Student: The target is the CRISPR-associated endoribonuclease Cas2 from Kosmotogaceae.

Target sequence: MRNYILIVYDVKEKRVNKILKICRQFLDWVQNSVHVGELTKAVFEKLKVKLTKVTNKEEDSIRISKIRTGKMLRLEILGIHKKQVLDNGII

Starting minibinder sequence: DELIIELEAEASSGGMSAADAAYEEAKKELEGEDAEPILQIVGALLSEFANAKRQILRIRRLSKGKYRIDIEAIDKNGNIYTAPAILEFLN

Predicted complex (target, then binder):
């Protein structure tokens, strides 16, 4: 059985970069606030400790999902596109 | 390949985000042994665009255990976000 950890967070802007850097140490970064990867129990506990030290429980939301499967999970992002309505390509 | 999910959700005045609404509709429609892992990943991707006014979710089965996930999120300012992904389960 394999254990995948999926993290989605909605955190204050002043803490988002720190949380991103921590998650990237352990997980594959899929999108800005989304990370996924296969972690052992020990490594997952280490990740949780690091996240707890930098989050504010009253202001931040971190959702952690544990996915148990007998299968290998492969996730590929084909492209990340963000289009803004207002583009300041002014002369 | 087979389109297994196609839905569109909007943020409501009652406080449910388009992401939450899309997640709940997908939860009702996804079936099979891969349904729970797919739903967790879809939820993570939808939550990345939690501020979206509208979310469009399509999931296609490309082959046994291989899926294409297409999300189009439109925020209140009209910015369009897309993050097409391939999700594969290997034995």
């Amino acid at each position: 059985m394999r254990n995948y950890i999926l993290i989605v967070y909605d955190v204050k802007e002043k803490r988002v970069n720190k949380i991103l850097k921590i998650c990237r140490q352990f997980l594959d970064w899929v999108q800005n606030s989304v990370h996924v990867g296969e972690l052992t129990k020990a490594v997952f506990e280490k990740l949780k400790v690091k996240l707890t030290k930098v989050t504010n429980k009253e202001e931040d939301s971190i959702r952690i999902s544990k996915i148990r499967t007998g299968k290998m999970l492969r996730l590929e992002i084909l492209g990340i596109h963000k289009k803004q309505v207002l583009d300041n390509g002014i002369i | 390949d087979e389109l297994i999910i196609e839905l569109e959700a909007e943020a409501s005045s009652g406080g449910m985000s388009a992401a939450d609404a899309a997640y709940e509709e997908a939860k009702k429609e996804l079936e099979g042994e891969d349904a729970e892992p797919i739903l967790q990943i879809v939820g993570a991707l939808l939550s990345e665009f939690a501020n979206a006014k509208r979310q469009i979710l399509r999931i296609r089965r490309l082959s046994k255990g291989k899926y294409r996930i297409d999300i189009e999120a439109i925020d209140k300012n009209g910015n369009i976000y897309t993050a097409p992904a391939i999700l594969e389960f290997l034995n």

Tutor: All structures and outcomes here come from comparing computed predictions, not from measurements.

Student: The first variant has I80→V and F89→N in binder strand 4. I80 makes a backbone hydrogen bond with target K83, and F89 rests against target K71 and L73. Improvement or regression?

Tutor: A large predicted regression, with no reliable placement of the binder. Losing the aromatic ring may be responsible, but this pair cannot separate the two effects. The starting sequence remains the working design.

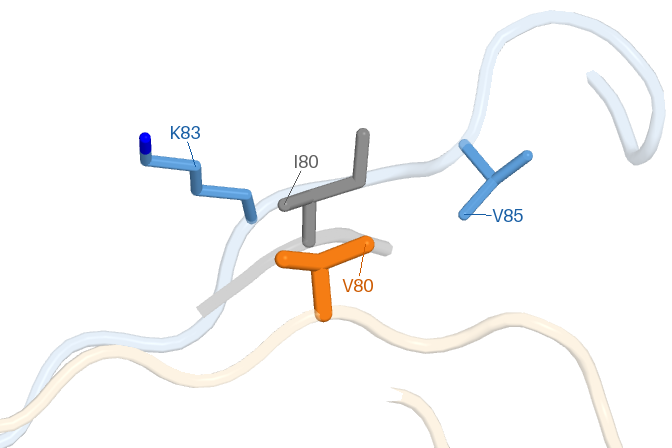
Binder I80→V near target K83 and V85, with the old side chain gray, the new one orange and target residues blue. Throughout, dashed lines are the polar contacts of just the one model drawn; the discussion ignores those that don't recur across predictions.

Student: In the same strand, T82 pairs its backbone with target H81. Is T82→L an upgrade?

Tutor: More of a predicted sidegrade, so threonine stays. Leucine keeps the hydrogen bond and adds contact with target K83, suggesting that the backbone matters most here.

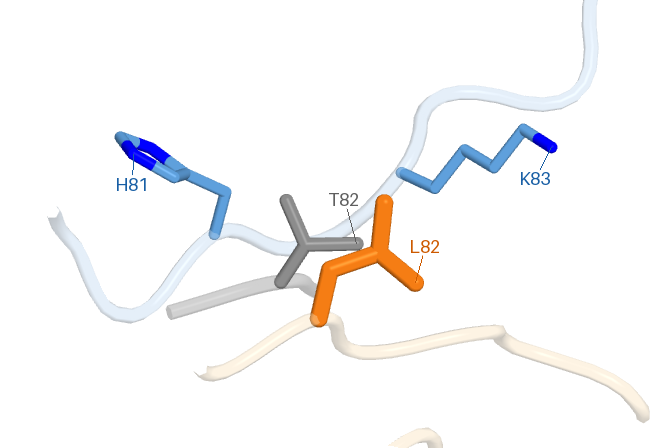
Binder T82→L with target H81 and K83.

Student: What is the expected outcome of G78→N with L87→I, both in strand 4? G78 grazes target V85, while L87 lies against target L73 and L75.

Tutor: Binding is likely improved, and both enter the working design. N78 still grazes V85, I87 only brushes target L73, R74 and L75, and binder Q40 loses contact with target I67. These contacts don't explain the gain, and neither substitution can be credited alone.

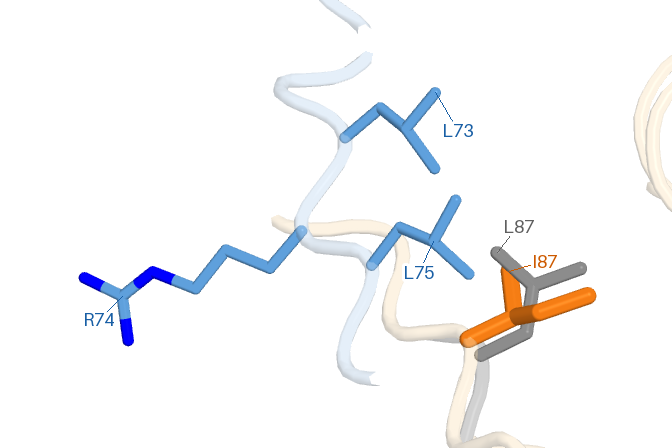
Binder L87→I beside target L73, R74 and L75.

Student: E48, in binder helix 2, now touches target I80. Should I expect E48→L to boost binding?

Tutor: Yes, a large boost is predicted, and L48 is carried forward. It contacts target V8 as well as I80. These nonpolar neighbours probably suit leucine better than a carboxylate, which is costly to remove from water.

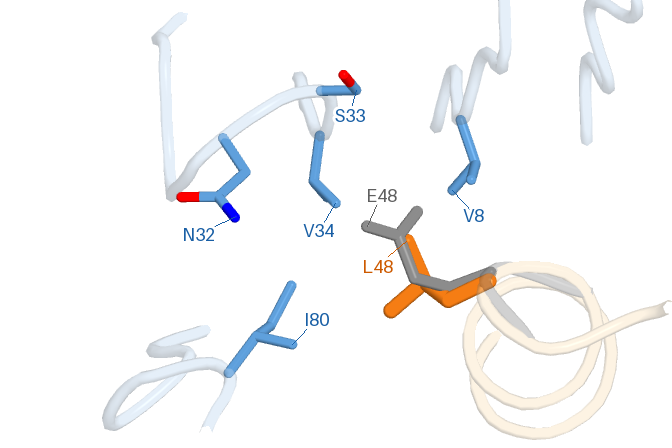
Binder E48→L among target V8, N32, S33, V34 and I80.

Student: A44 in helix 2 touches target L6, and I87 skims target L73 through L75. With A44→I and I87→Q, would the complex be more or less stable?

Tutor: Much less stable, by prediction, and no trustworthy pose emerges. Extra bulk at 44, a polar amide near the target's leucines, or both could be responsible.

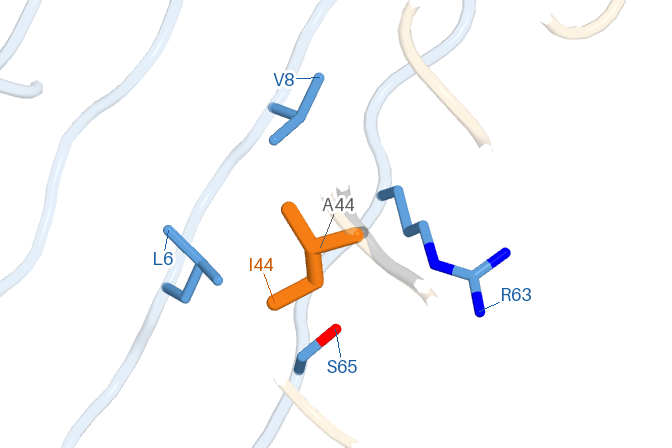
Binder A44→I, overlaid on the earlier design's pose, with target L6, V8, R63 and S65.

Student: Give me a call on A44→W with P84→Y: keep, cut or indifferent? A44 meets target L6, while P84 in strand 4 touches target L78 and pairs with its backbone.

Tutor: Cut; predicted binding worsens sharply. W44 reaches target L6, V8, S65 and I77, and Y84 keeps proline's contacts while adding target G79. However, binder I41 loses target L6 and L73, and binder I86 loses target L78. One or both rings may displace existing packing.

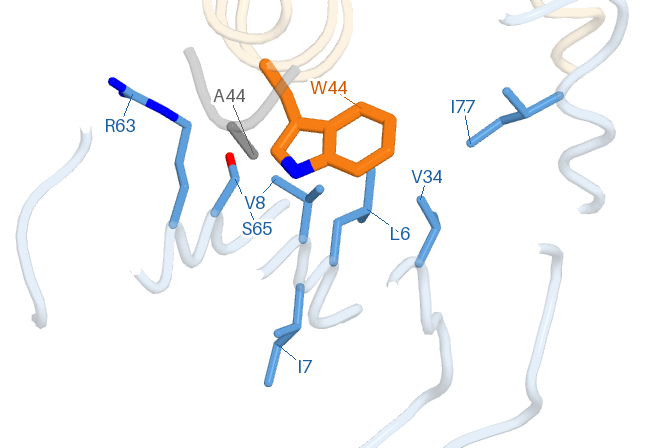
Binder A44→W with target residues including L6, V8, S65 and I77.

Student: Is I87→Y an improvement or a regression, given how lightly isoleucine touches target L73, R74 and L75?

Tutor: A large predicted regression. Tyrosine settles against L73 and L75, but binder I41 again loses target L6 and L73, and binder L48 loses target I80. The ring seems to fit at the expense of the helix.

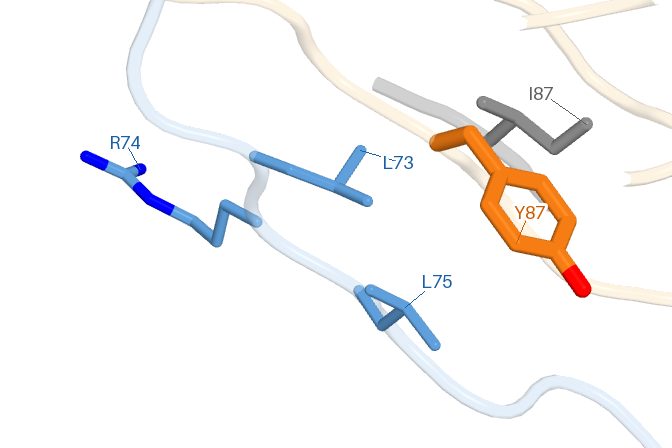
Binder I87→Y beside target L73, R74 and L75.

Student: D34 in helix 2 forms a salt bridge with target K71. Is D34→W an upgrade?

Tutor: No, a steep predicted downgrade. Tryptophan touches K71, but that bridge disappears, as does the one from binder E33. A bridge gained between binder E88 and target R74 doesn't compensate. The lysine probably needs its acidic partners.

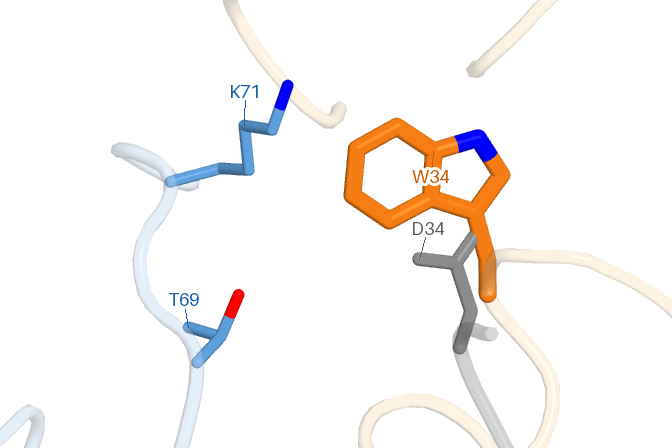
Binder D34→W near target T69 and K71.

Student: What should I expect from F89→S, replacing the ring that rests on target K71 and L73?

Tutor: Binding is likely severely impaired, and the binder has no dependable pose. Small, polar serine presumably cannot cover the leucine and the lysine's hydrocarbon stem. This also makes F89→N the likelier culprit in the first variant.

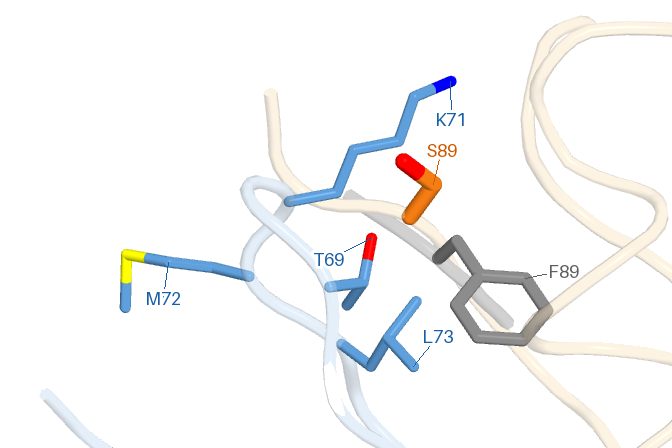
Binder F89→S with target T69, K71, M72 and L73.

Student: In helix 2, A44 contacts target L6 and L45 contacts target I77. Should A44→Y with L45→A boost binding?

Tutor: No, expect a large decline. Y44 reaches target L6, V8, R63 and S65, but A45 has no consistent contact. Binder I41 loses target L6 and L73, and binder L48 loses target V8. Crowding at 44 and lost packing at 45 are both plausible causes.

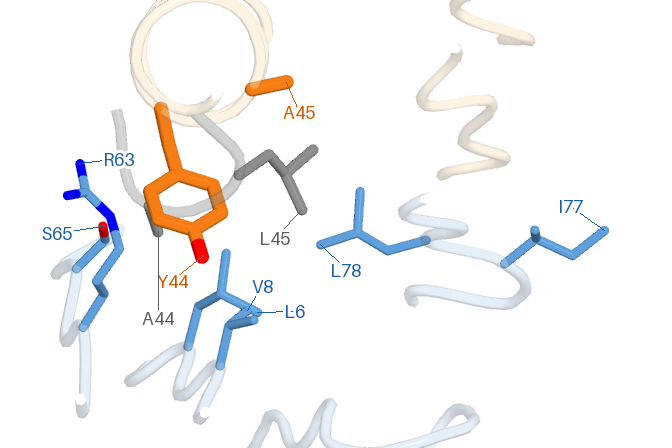
Binder A44→Y and L45→A with target L6, V8, R63, S65, I77 and L78.

Student: If A44→I alone replaces the methyl group against target L6, is the complex more or less stable?

Tutor: Less stable in the prediction, although isoleucine touches target L6, V8, R63, I64 and S65. Its branched side chain may fit poorly there. The drop is milder than when paired with I87→Q, suggesting that glutamine adds harm of its own.

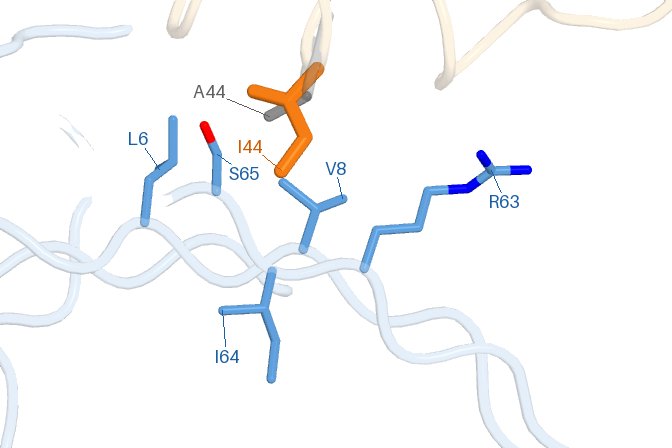
Binder A44→I among target L6, V8, R63, I64 and S65.

Student: I41 in helix 2 nestles against target L6, I67 and L73. Your call on I41→E?

Tutor: Cut; modelled binding worsens greatly, with no convincing pose. The likely problem is putting a charge into a hydrophobic cluster.

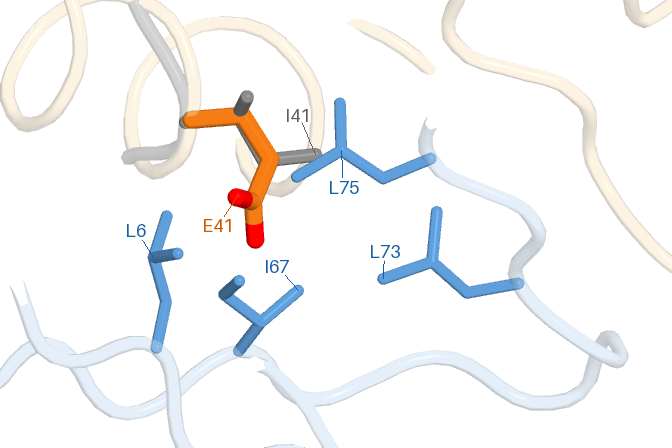
Binder I41→E, overlaid on the earlier design's pose, with target L6, I67, L73 and L75.

Student: And A44→Y by itself, at the contact with target L6: improvement or regression?

Tutor: A large predicted regression, even with binder L45 intact. Tyrosine touches target L6 and V8, while binder I41 loses L6 and binder L48 loses V8. It probably wedges the helix away from the target's strands.

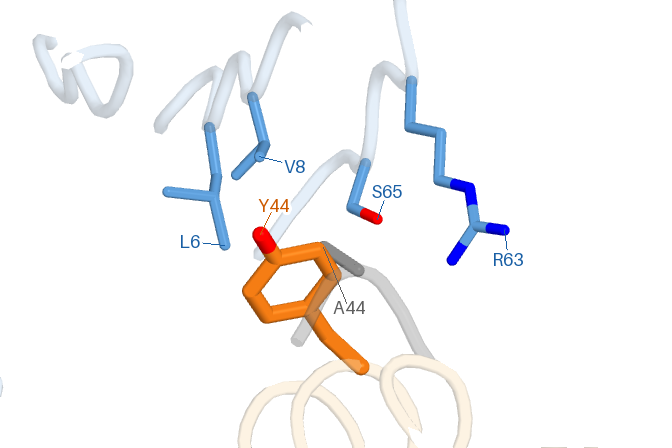
Binder A44→Y with target L6, V8, R63 and S65.

Student: A83 in strand 4 only just reaches target G79 and I80. Is A83→L an upgrade?

Tutor: Yes, a predicted upgrade, and it joins the working design. Leucine lies against target I77 and I80, although binder L48 gives up its contact with the latter. The longer side chain seems to fill hydrophobic space that alanine leaves open.

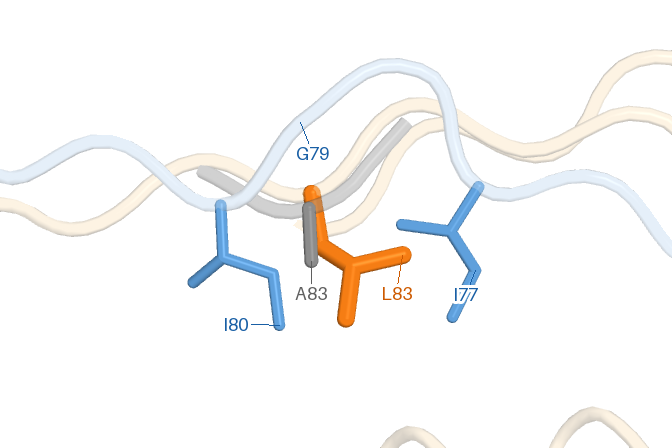
Binder A83→L beside target I77, G79 and I80.

Student: What is the expected result of A44→Q, putting a polar side chain where alanine meets target L6?

Tutor: Binding is likely impaired relative to the working design. Glutamine touches target L6, V8, R63 and S65, hydrogen bonding to S65 and the backbone of R63. Those bonds apparently don't repay the cost of fitting a larger, polar group.

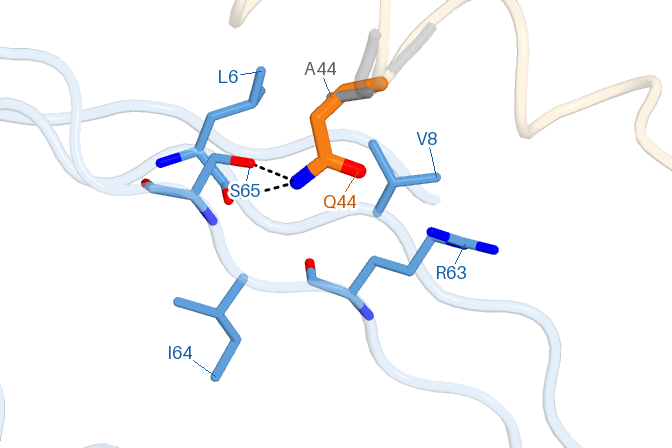
Binder A44→Q among target L6, V8, R63, I64 and S65.

Student: L90 in strand 4 pairs with the backbone of target M72 and leans on target R74. Should L90→Q boost binding?

Tutor: No, expect essentially no change, so leucine stays. Glutamine loses the R74 contact but keeps the backbone bond, which is probably this position's main contribution.

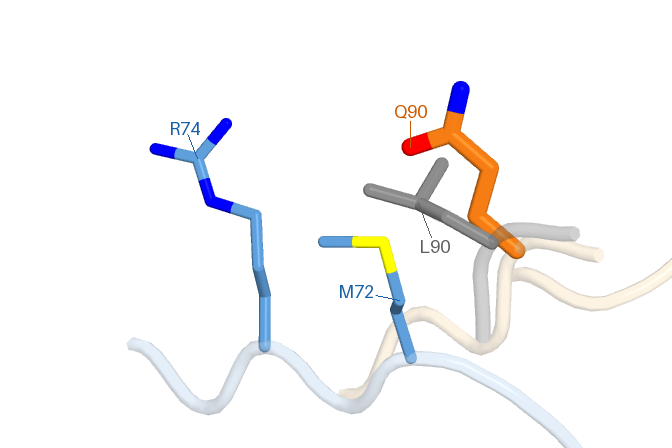
Binder L90→Q with target M72 and R74.

Student: Which design comes out best overall?

Tutor: The one carrying E48→L, G78→N, A83→L and L87→I. It is predicted to bind far better than the start, with a confidently modelled interface.

Final sequence: DELIIELEAEASSGGMSAADAAYEEAKKELEGEDAEPILQIVGALLSLFANAKRQILRIRRLSKGKYRIDIEAIDKNNNIYTLPAIIEFLN

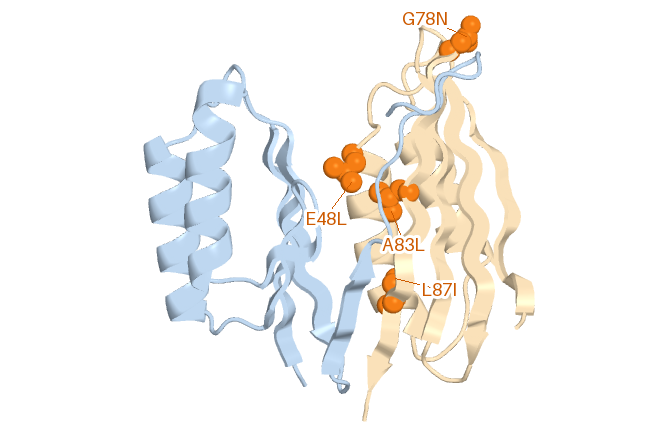
The whole final complex, with the target pale blue, the binder pale orange and side chains that differ from the start as orange spheres.

Student: So what does this target want from a binder?

Tutor: The predictions favor a strand whose even positions from 80 to 90 pair with the target backbone between M72 and K83, plus a helix covering the target's hydrophobic strands. They favor nonpolar side chains on that surface: binder I41 against target L6, I67, L73 and L75, binder L48 against target V8, binder L83 against target I77 and I80, and the ring of binder F89 against target K71 and L73. Acidic binder residues at 33 and 34 complement target K71.

Binder position 44 does best as alanine and 87 as a compact aliphatic residue, while 82 and 90 tolerate the substitutions tried. The predictions argue against polar replacements at 41 or 89, removing the acid at 34, and adding bulk at 44 or 87, even when that bulk makes new contacts.